The target is N-glycosidase R617 from Acanthamoeba polyphaga mimivirus.

Target sequence: METDKYVFFHGANKNQAGVHIFSQWFPVNFKEYLNGEEFAEYVSAEQYMMAHKALLFGDMFHFKKIMECSKQCKIKYLGRRVRNFNPTIWDKHKFDIVTEGNRLKFSQNPDLMKRLLETGNKTIVEASPSDKIWGIGLTAQQAVNIPENKWPGKNLLGKVLMKIREENQQ

Starting nanobody, numbered sequentially along the chain: EVKLVESGGGLVQPGGSLRLSCAASGFTISDYALGWYRQTPGKQRDLVADINTGFISNYGDSVKGRFTISRDNTKNTVYLQMNSLKPEDTAVYYCAALRYTIRLEIYWGQGTQVTVSS

This is the structural model for those sequences.
Amino acid sequence: METDKYVFFHGANKNQAGVHIFSQWFPVNFKEYLNGEEFAEYVSAEQYMMAHKALLFGDMFHFKKIMECSKQCKIKYLGRRVRNFNPTIWDKHKFDIVTEGNRLKFSQNPDLMKRLLETGNKTIVEASPSDKIWGIGLTAQQAVNIPENKWPGKNLLGKVLMKIREENQQ
Amino acid sequence: EVKLVESGGGLVQPGGSLRLSCAASGFTISDYALGWYRQTPGKQRDLVADINTGFISNYGDSVKGRFTISRDNTKNTVYLQMNSLKPEDTAVYYCAALRYTIRLEIYWGQGTQVTVSS
Repeated sequence: METDKYVFFHGANKNQAGVHIFSQWFPVNFKEYLNGEEFAEYVSAEQYMMAHKALLFGDMFHFKKIMECSKQCKIKYLGRRVRNFNPTIWDKHKFDIVTEGNRLKFSQNPDLMKRLLETGNKTIVEASPSDKIWGIGLTAQQAVNIPENKWPGKNLLGKVLMKIREENQQ
Repeated sequence: EVKLVESGGGLVQPGGSLRLSCAASGFTISDYALGWYRQTPGKQRDLVADINTGFISNYGDSVKGRFTISRDNTKNTVYLQMNSLKPEDTAVYYCAALRYTIRLEIYWGQGTQVTVSS
């Protein structure tokens, strides 16, 4: 759903507005390099996020399992099983991790970058009724009937996407 | 200079045991997750076991119950106790150290050969 002020998205299923590409679960390949050499190739921004969560906590086993998996729900499940998880440390790093994963996703896929830039100056919003951290905790239909300052979620994924959009505007 | 040096490999009969050691120098392992990988010719390195900074370990399915990873932070060393060895355990074994601060750091050892054959 797109209004004068907002681009609402939820889920990776194709839709008329093409905003499904903003989902962490959208199937897309992109590569990560360490010291000039290819370190990993990812199948989604979700895989990047969960892989880096495992690396952040030194969990080589779950990193391996996450990288062997291409199903987004299983990738998310494996991320919840990362050992020695510390929410304070995760909260300190999660925004930067998700930003870098999406930076790689959009910079390596010009058609996706074009769609992101086409959102102009609108606020990009993850309309997930079940996620108050990365989304707003509401569906798009609920959100359009409520002032933005009353939305219960932080919309961190929307903020990530707008940050990347800004980095690529001239 | 950062180094990881494996030792304790060799030739052993099926059903036998070996203990691998990996000594770190140039850094202190206390802040690092540690792992043992193995590699056969023509294949990528495969994770055998890992142990985090909190002494929580995990194992590949093919070695679970037979291998034990441990760490001694005071000796700056990680170990792999390998029991009930099988011919399919034959590989070059590498240790690895991993830390995530502002960036990902990974160090690898040179490897030690383990050969299980009669």

All structures and binding effects here are computed by a model rather than measured.

The first mutant combines A33W in CDR1 with L98Q in CDR3. A33 rests against target G58, and L98 against target L55 and M60. So here's the deal with this mutant: it is predicted to bind far worse. The model cannot place it reliably. Tryptophan may crowd the target, or glutamine may be too polar for a greasy patch, but the pair does not separate these explanations.

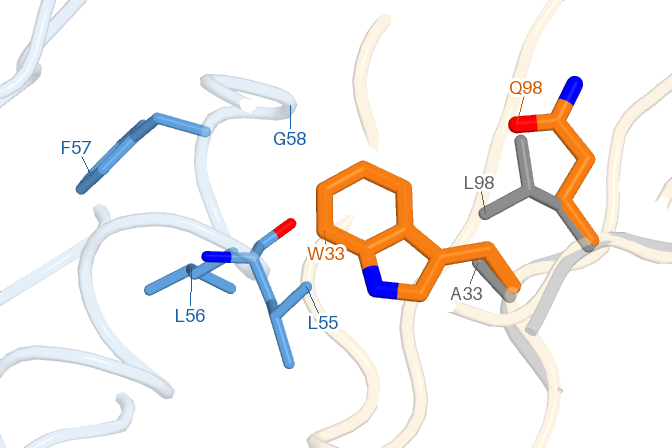
A33W and L98Q near target L55, L56, F57 and G58, with the old binder overlaid on the new pose, old side chains gray, new ones orange and target residues blue. These views use one predicted model apiece and draw its polar contacts as dashes; the discussion ignores those that don't recur across predictions.

Next come N52S and I56N in CDR2. N52 grazes target G58 and N84, while the backbone of I56 hydrogen-bonds to target R83. Note that this pair improves predicted affinity, so the mutant becomes the parent sequence. S52 only brushes target N84, N56 lightly meets target R83 and N84, and binder D50 gains packing against target F61. These small shifts do not clearly explain the gain.

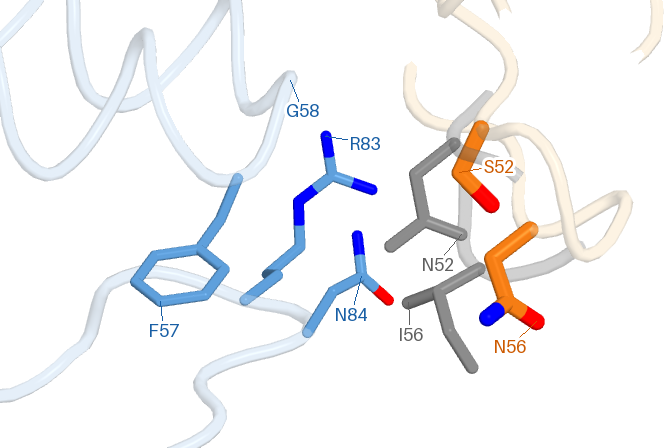
I56N and N52S beside target F57, G58, R83 and N84.

N58Y and Y100F alter two loops. In CDR2, N58 leans on target F61. In CDR3, Y100 lies against target H52, L55 and L56 and hydrogen-bonds to the histidine. Benchmarked against the parent sequence, the mutant ranks far lower for predicted binding. Y58 still meets target F61, but F100 keeps only target L56, and binder T101 loses its backbone bond to target H93. The missing tyrosine hydroxyl is a plausible cause, though N58Y may contribute.

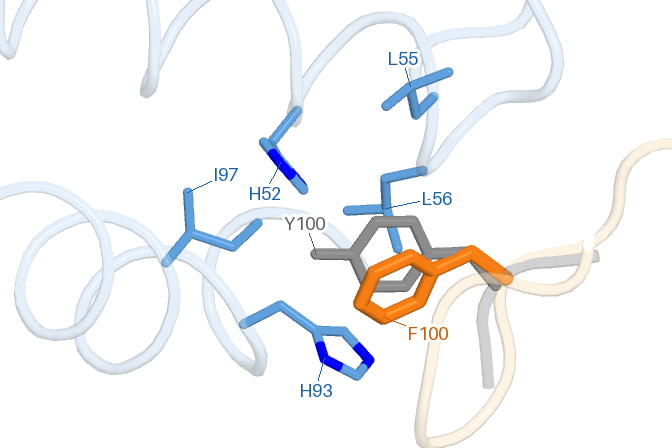
Y100F with target H52, L55, L56, H93 and I97.

L98N is a single swap of the CDR3 leucine that sits against target L55 and M60. Here the prediction is far worse binding. N98 merely skims target L55, G58 and M60. Despite some new contacts elsewhere, binder Y37 and D50 lose their packing against target M60, as does A33 against target G58. A polar amide probably cannot replace leucine on this hydrophobic patch, and the surrounding interface loosens.

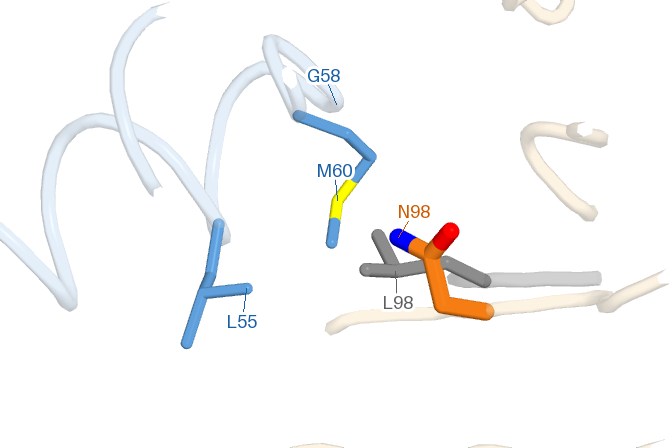
L98N beside target L55, G58 and M60.

A33M is paired with I106V. A33 touches target G58, and I106 in CDR3 rests on target F39. Note that together these swaps sharply weaken predicted affinity. No dependable pose emerges, so there are no new contacts to read. Methionine may be too long for the space that alanine fills, although the shorter valine cannot be excluded as a cause.

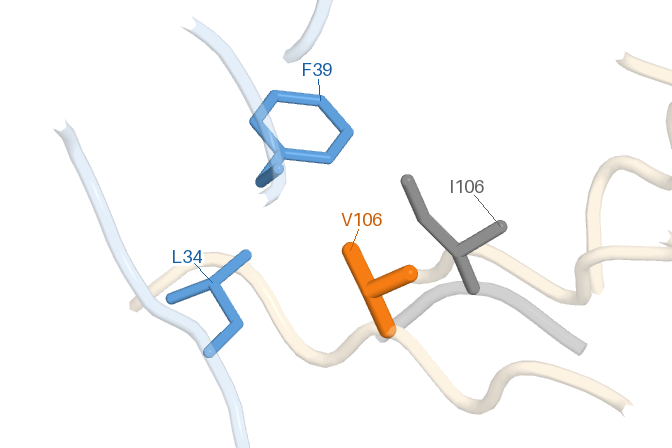
I106V near target L34 and F39.

S52V changes the CDR2 serine that just reaches target N84. Against the parent sequence, this mutant ranks higher for predicted binding, and the swap is carried forward. V52 now nestles against target R83 and N84. Charged and polar side chains also have nonpolar carbon segments, and the branched valine probably covers these better than serine does.

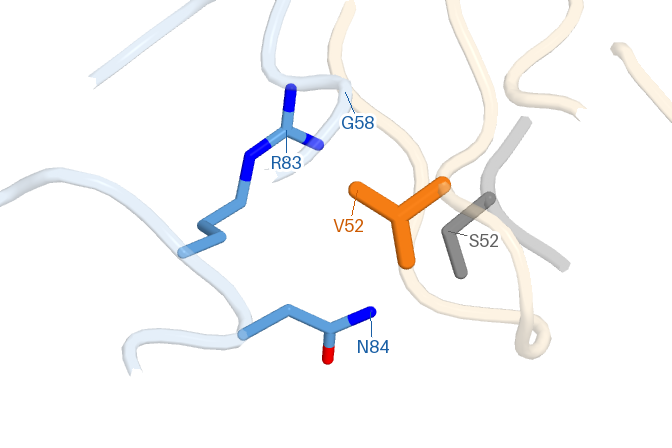
S52V beside target G58, R83 and N84.

The next mutant carries T28S, N56D, N58A and I106L. T28 in CDR1 has no lasting target contact, N56 lies against target R83, N58 against target F61 and R83, and I106 against target F39. The upshot is about the same predicted binding, so the parent sequence stays. A58 and L106 keep their phenylalanine partners, and binder F55 gains packing against target R83 and N84. D56 bonds to that arginine through its backbone, but its new charge yields no salt bridge.

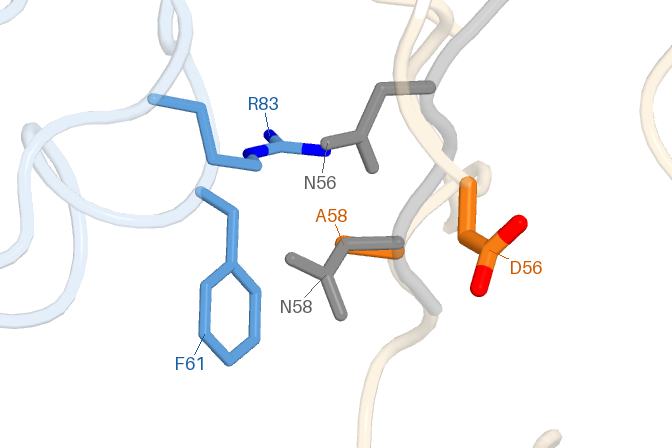
N58A and N56D with target F61 and R83.

Now consider A33M, G35W, G54H and L104H. In CDR1, A33 meets target G58 and G35 grazes target M60. G54 in CDR2 has no steady partner, and L104 in CDR3 sits against target F39 and L55. Note that this set greatly weakens predicted affinity. The model finds no convincing way to dock it. Added bulk in CDR1 or a more polar residue on the hydrophobic surface could each be responsible.

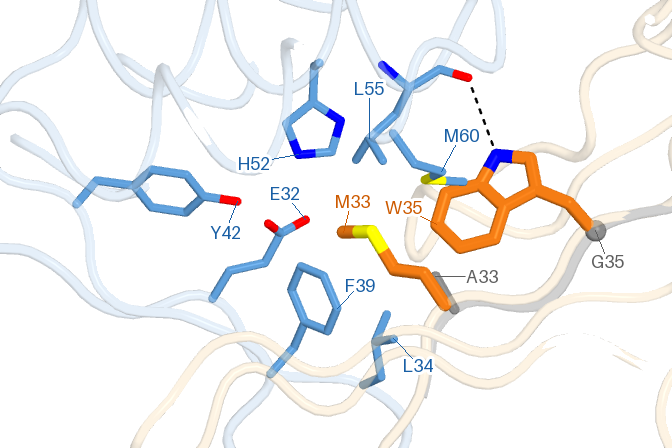
A33M and G35W, with the old binder overlaid on the new pose, near target E32, L34, F39, Y42, H52, L55 and M60.

V52N, G54E, N56I and R99Q come together. V52 presses on target R83 and N84, and N56 on target R83, while G54 and the CDR3 residue R99 make no regular contact. Benchmarked against the parent sequence, this mutant ranks lower for predicted binding. E54 reaches target N84 and I56 keeps target R83, but N52 only brushes target G58 and N84. Binder D50 also loses packing against target F61. Asparagine may fit position 52 less well, though its effect is not isolated.

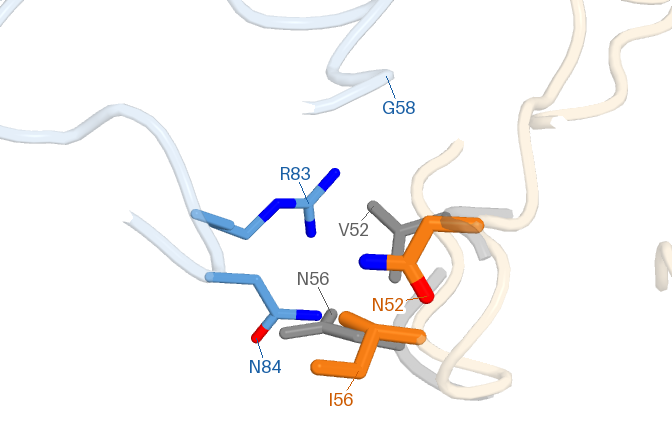
V52N and N56I near target G58, R83 and N84.

T101N changes a CDR3 threonine whose backbone hydrogen-bonds to target H93. So here's the deal with T101N: it is expected to bind worse. N101 stays only loosely in touch with target H93, and the bond is gone. Because that bond comes from the backbone, the branched threonine side chain probably helps indirectly, by holding the loop in shape.

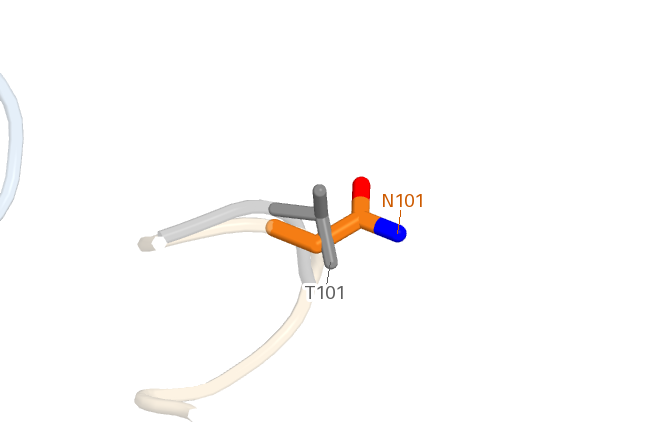
T101N, with no target residue close enough to be drawn.

Another mutant combines F55Y and N58A in CDR2 with E105T and I106L in CDR3. F55 and E105 have no consistent partners, N58 touches target F61 and R83, and I106 touches target F39. Note the slight improvement in predicted affinity, which makes this the parent sequence. Y55 and T105 still lack steady contacts, A58 keeps target F61, and L106 only skims target F39. These contacts do not explain the gain, and no single swap can be credited.

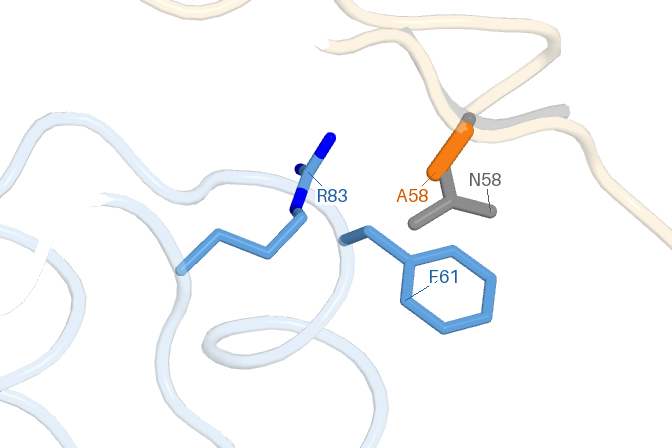
N58A beside target F61 and R83.

A33S adds a hydroxyl to the alanine lying against target G58. Compared with the parent sequence, it ranks about equally for predicted binding and is not kept. S33 preserves the packing and hydrogen-bonds to the backbone of target G58. However, binder L98 loses its packing against target L55, and Y100 its hold on target H52. A small side chain seems to fit here, with gains and losses perhaps cancelling.

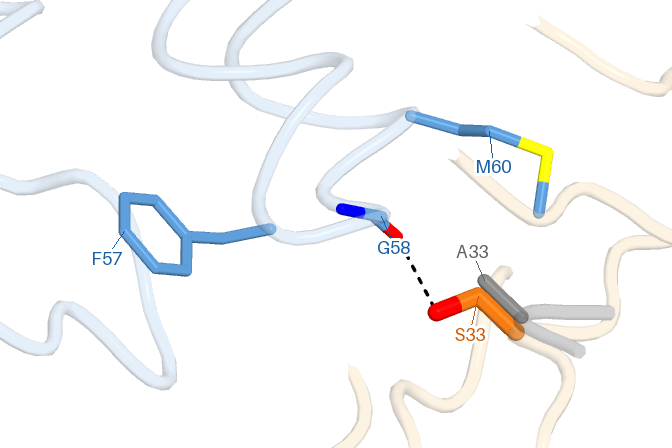
A33S with target F57, G58 and M60.

Next are G35T, D50L, L98W and Y100H. G35 grazes target M60, L98 covers target L55 and M60, and Y100 engages target H52, L55 and L56. D50 in CDR2 forms a salt bridge with target R83 and hydrogen-bonds to the backbone of target M60 and F61. The prediction for this mutant is far worse binding. Its pose is too uncertain to interpret. Several well-connected side chains change at once, so lost polar bonds and crowding are both plausible.

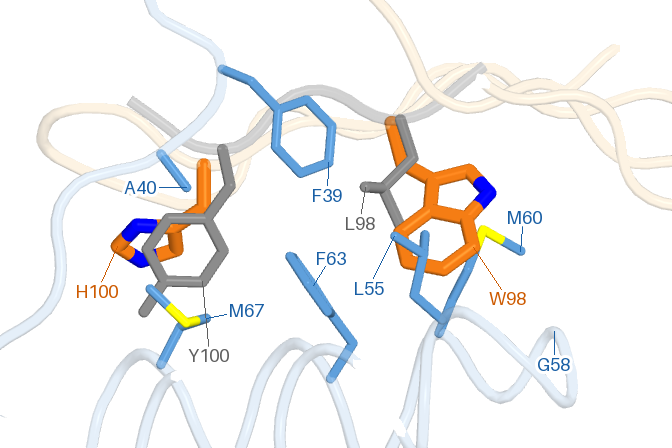
Y100H and L98W, with the old binder overlaid on the new pose, near target F39, A40, L55, G58, M60, F63 and M67.

Y59S removes an aromatic ring from a CDR2 position that scarcely reaches target F61. Note that predicted affinity stays about as it is, and the parent sequence is retained. S59 makes the same marginal contact, while binder N56 loses its backbone bond to target R83. The ring apparently contributes little to this interface.

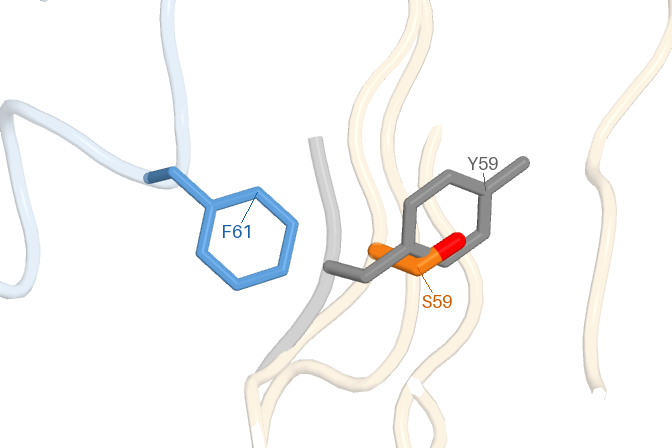
Y59S near target F61.

D31G, V52G, I102T and T105I span all three loops. Of the old residues, only V52 has a steady partner, target R83. Benchmarked against the parent sequence, the mutant ranks about equally for predicted binding and is set aside. None of the new residues holds a contact. Binder N56 trades target R83 for a hydrogen bond to target N84, and L106 settles against target L34 and F39. These shifts may offset the missing valine, which looks useful but dispensable.

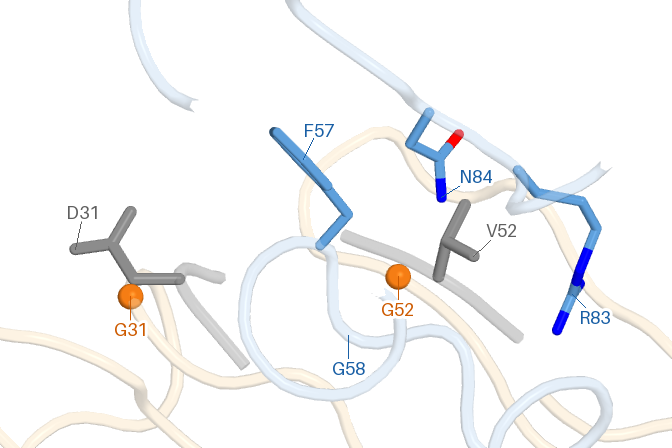
V52G and D31G with target F57, G58, R83 and N84.

D50I replaces the aspartate that pairs with target R83 and bonds to the backbone of target M60 and F61, close to the like charge of target D59. So here's the deal with D50I: it is predicted to bind far worse. No trustworthy pose remains. Isoleucine can form neither the salt bridge nor side-chain hydrogen bonds, and that loss probably outweighs any relief from charge repulsion.

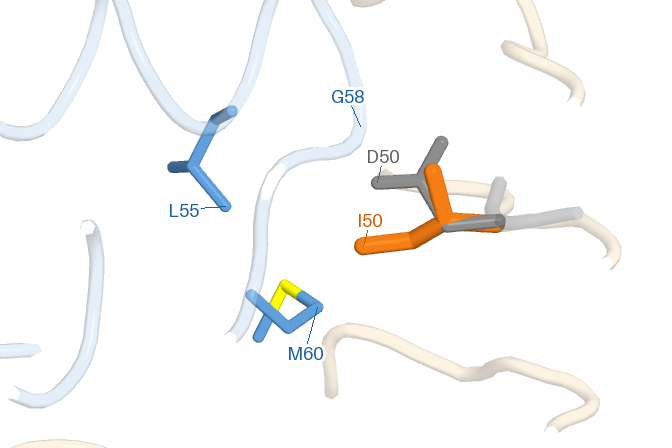
D50I, with the old binder overlaid on the new pose, near target L55, G58 and M60.

The best design overall carries N52V, F55Y, I56N, N58A, E105T and I106L relative to the start. It is predicted to bind far better than the starting nanobody, with a confidently modelled interface.

Final sequence: EVKLVESGGGLVQPGGSLRLSCAASGFTISDYALGWYRQTPGKQRDLVADIVTGYNSAYGDSVKGRFTISRDNTKNTVYLQMNSLKPEDTAVYYCAALRYTIRLTLYWGQGTQVTVSS

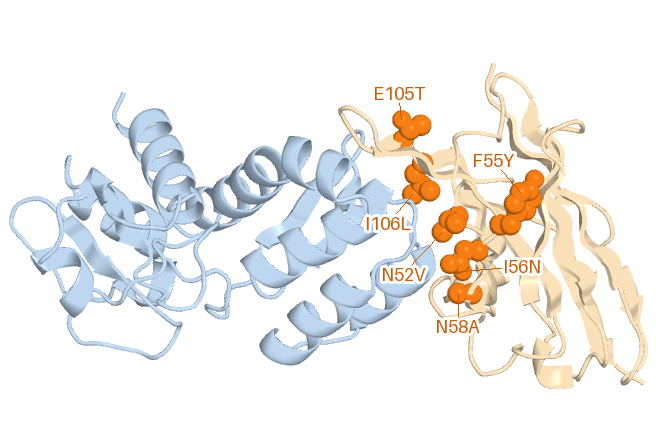
The whole final complex, with the target pale blue, the binder pale orange and side chains that differ from the start as orange spheres.

The predictions favor a binder that covers the hydrophobic surface of target F39, L55, L56, M60 and F61 and anchors itself with polar bonds. Single swaps give the clearest support to aspartate at binder position 50, facing target R83 and the nearby backbone, leucine at 98 on target L55 and M60, and threonine at 101 beside target H93. Binder Y100, bonded to target H52, and the nonpolar L104 also look worth keeping, though they change only in combinations. Framework Y37 and L47 add packing and D46 pairs with target K64, but none of these is varied.

Toward the edge, the predictions prefer valine to serine at binder position 52 and tolerate several changes at 55, 56, 58 and 59. Position 33 accepts alanine or serine. They disfavor a hydrophobic replacement for D50, a polar amide at 98 and, less certainly, bulky side chains at 33 and 35.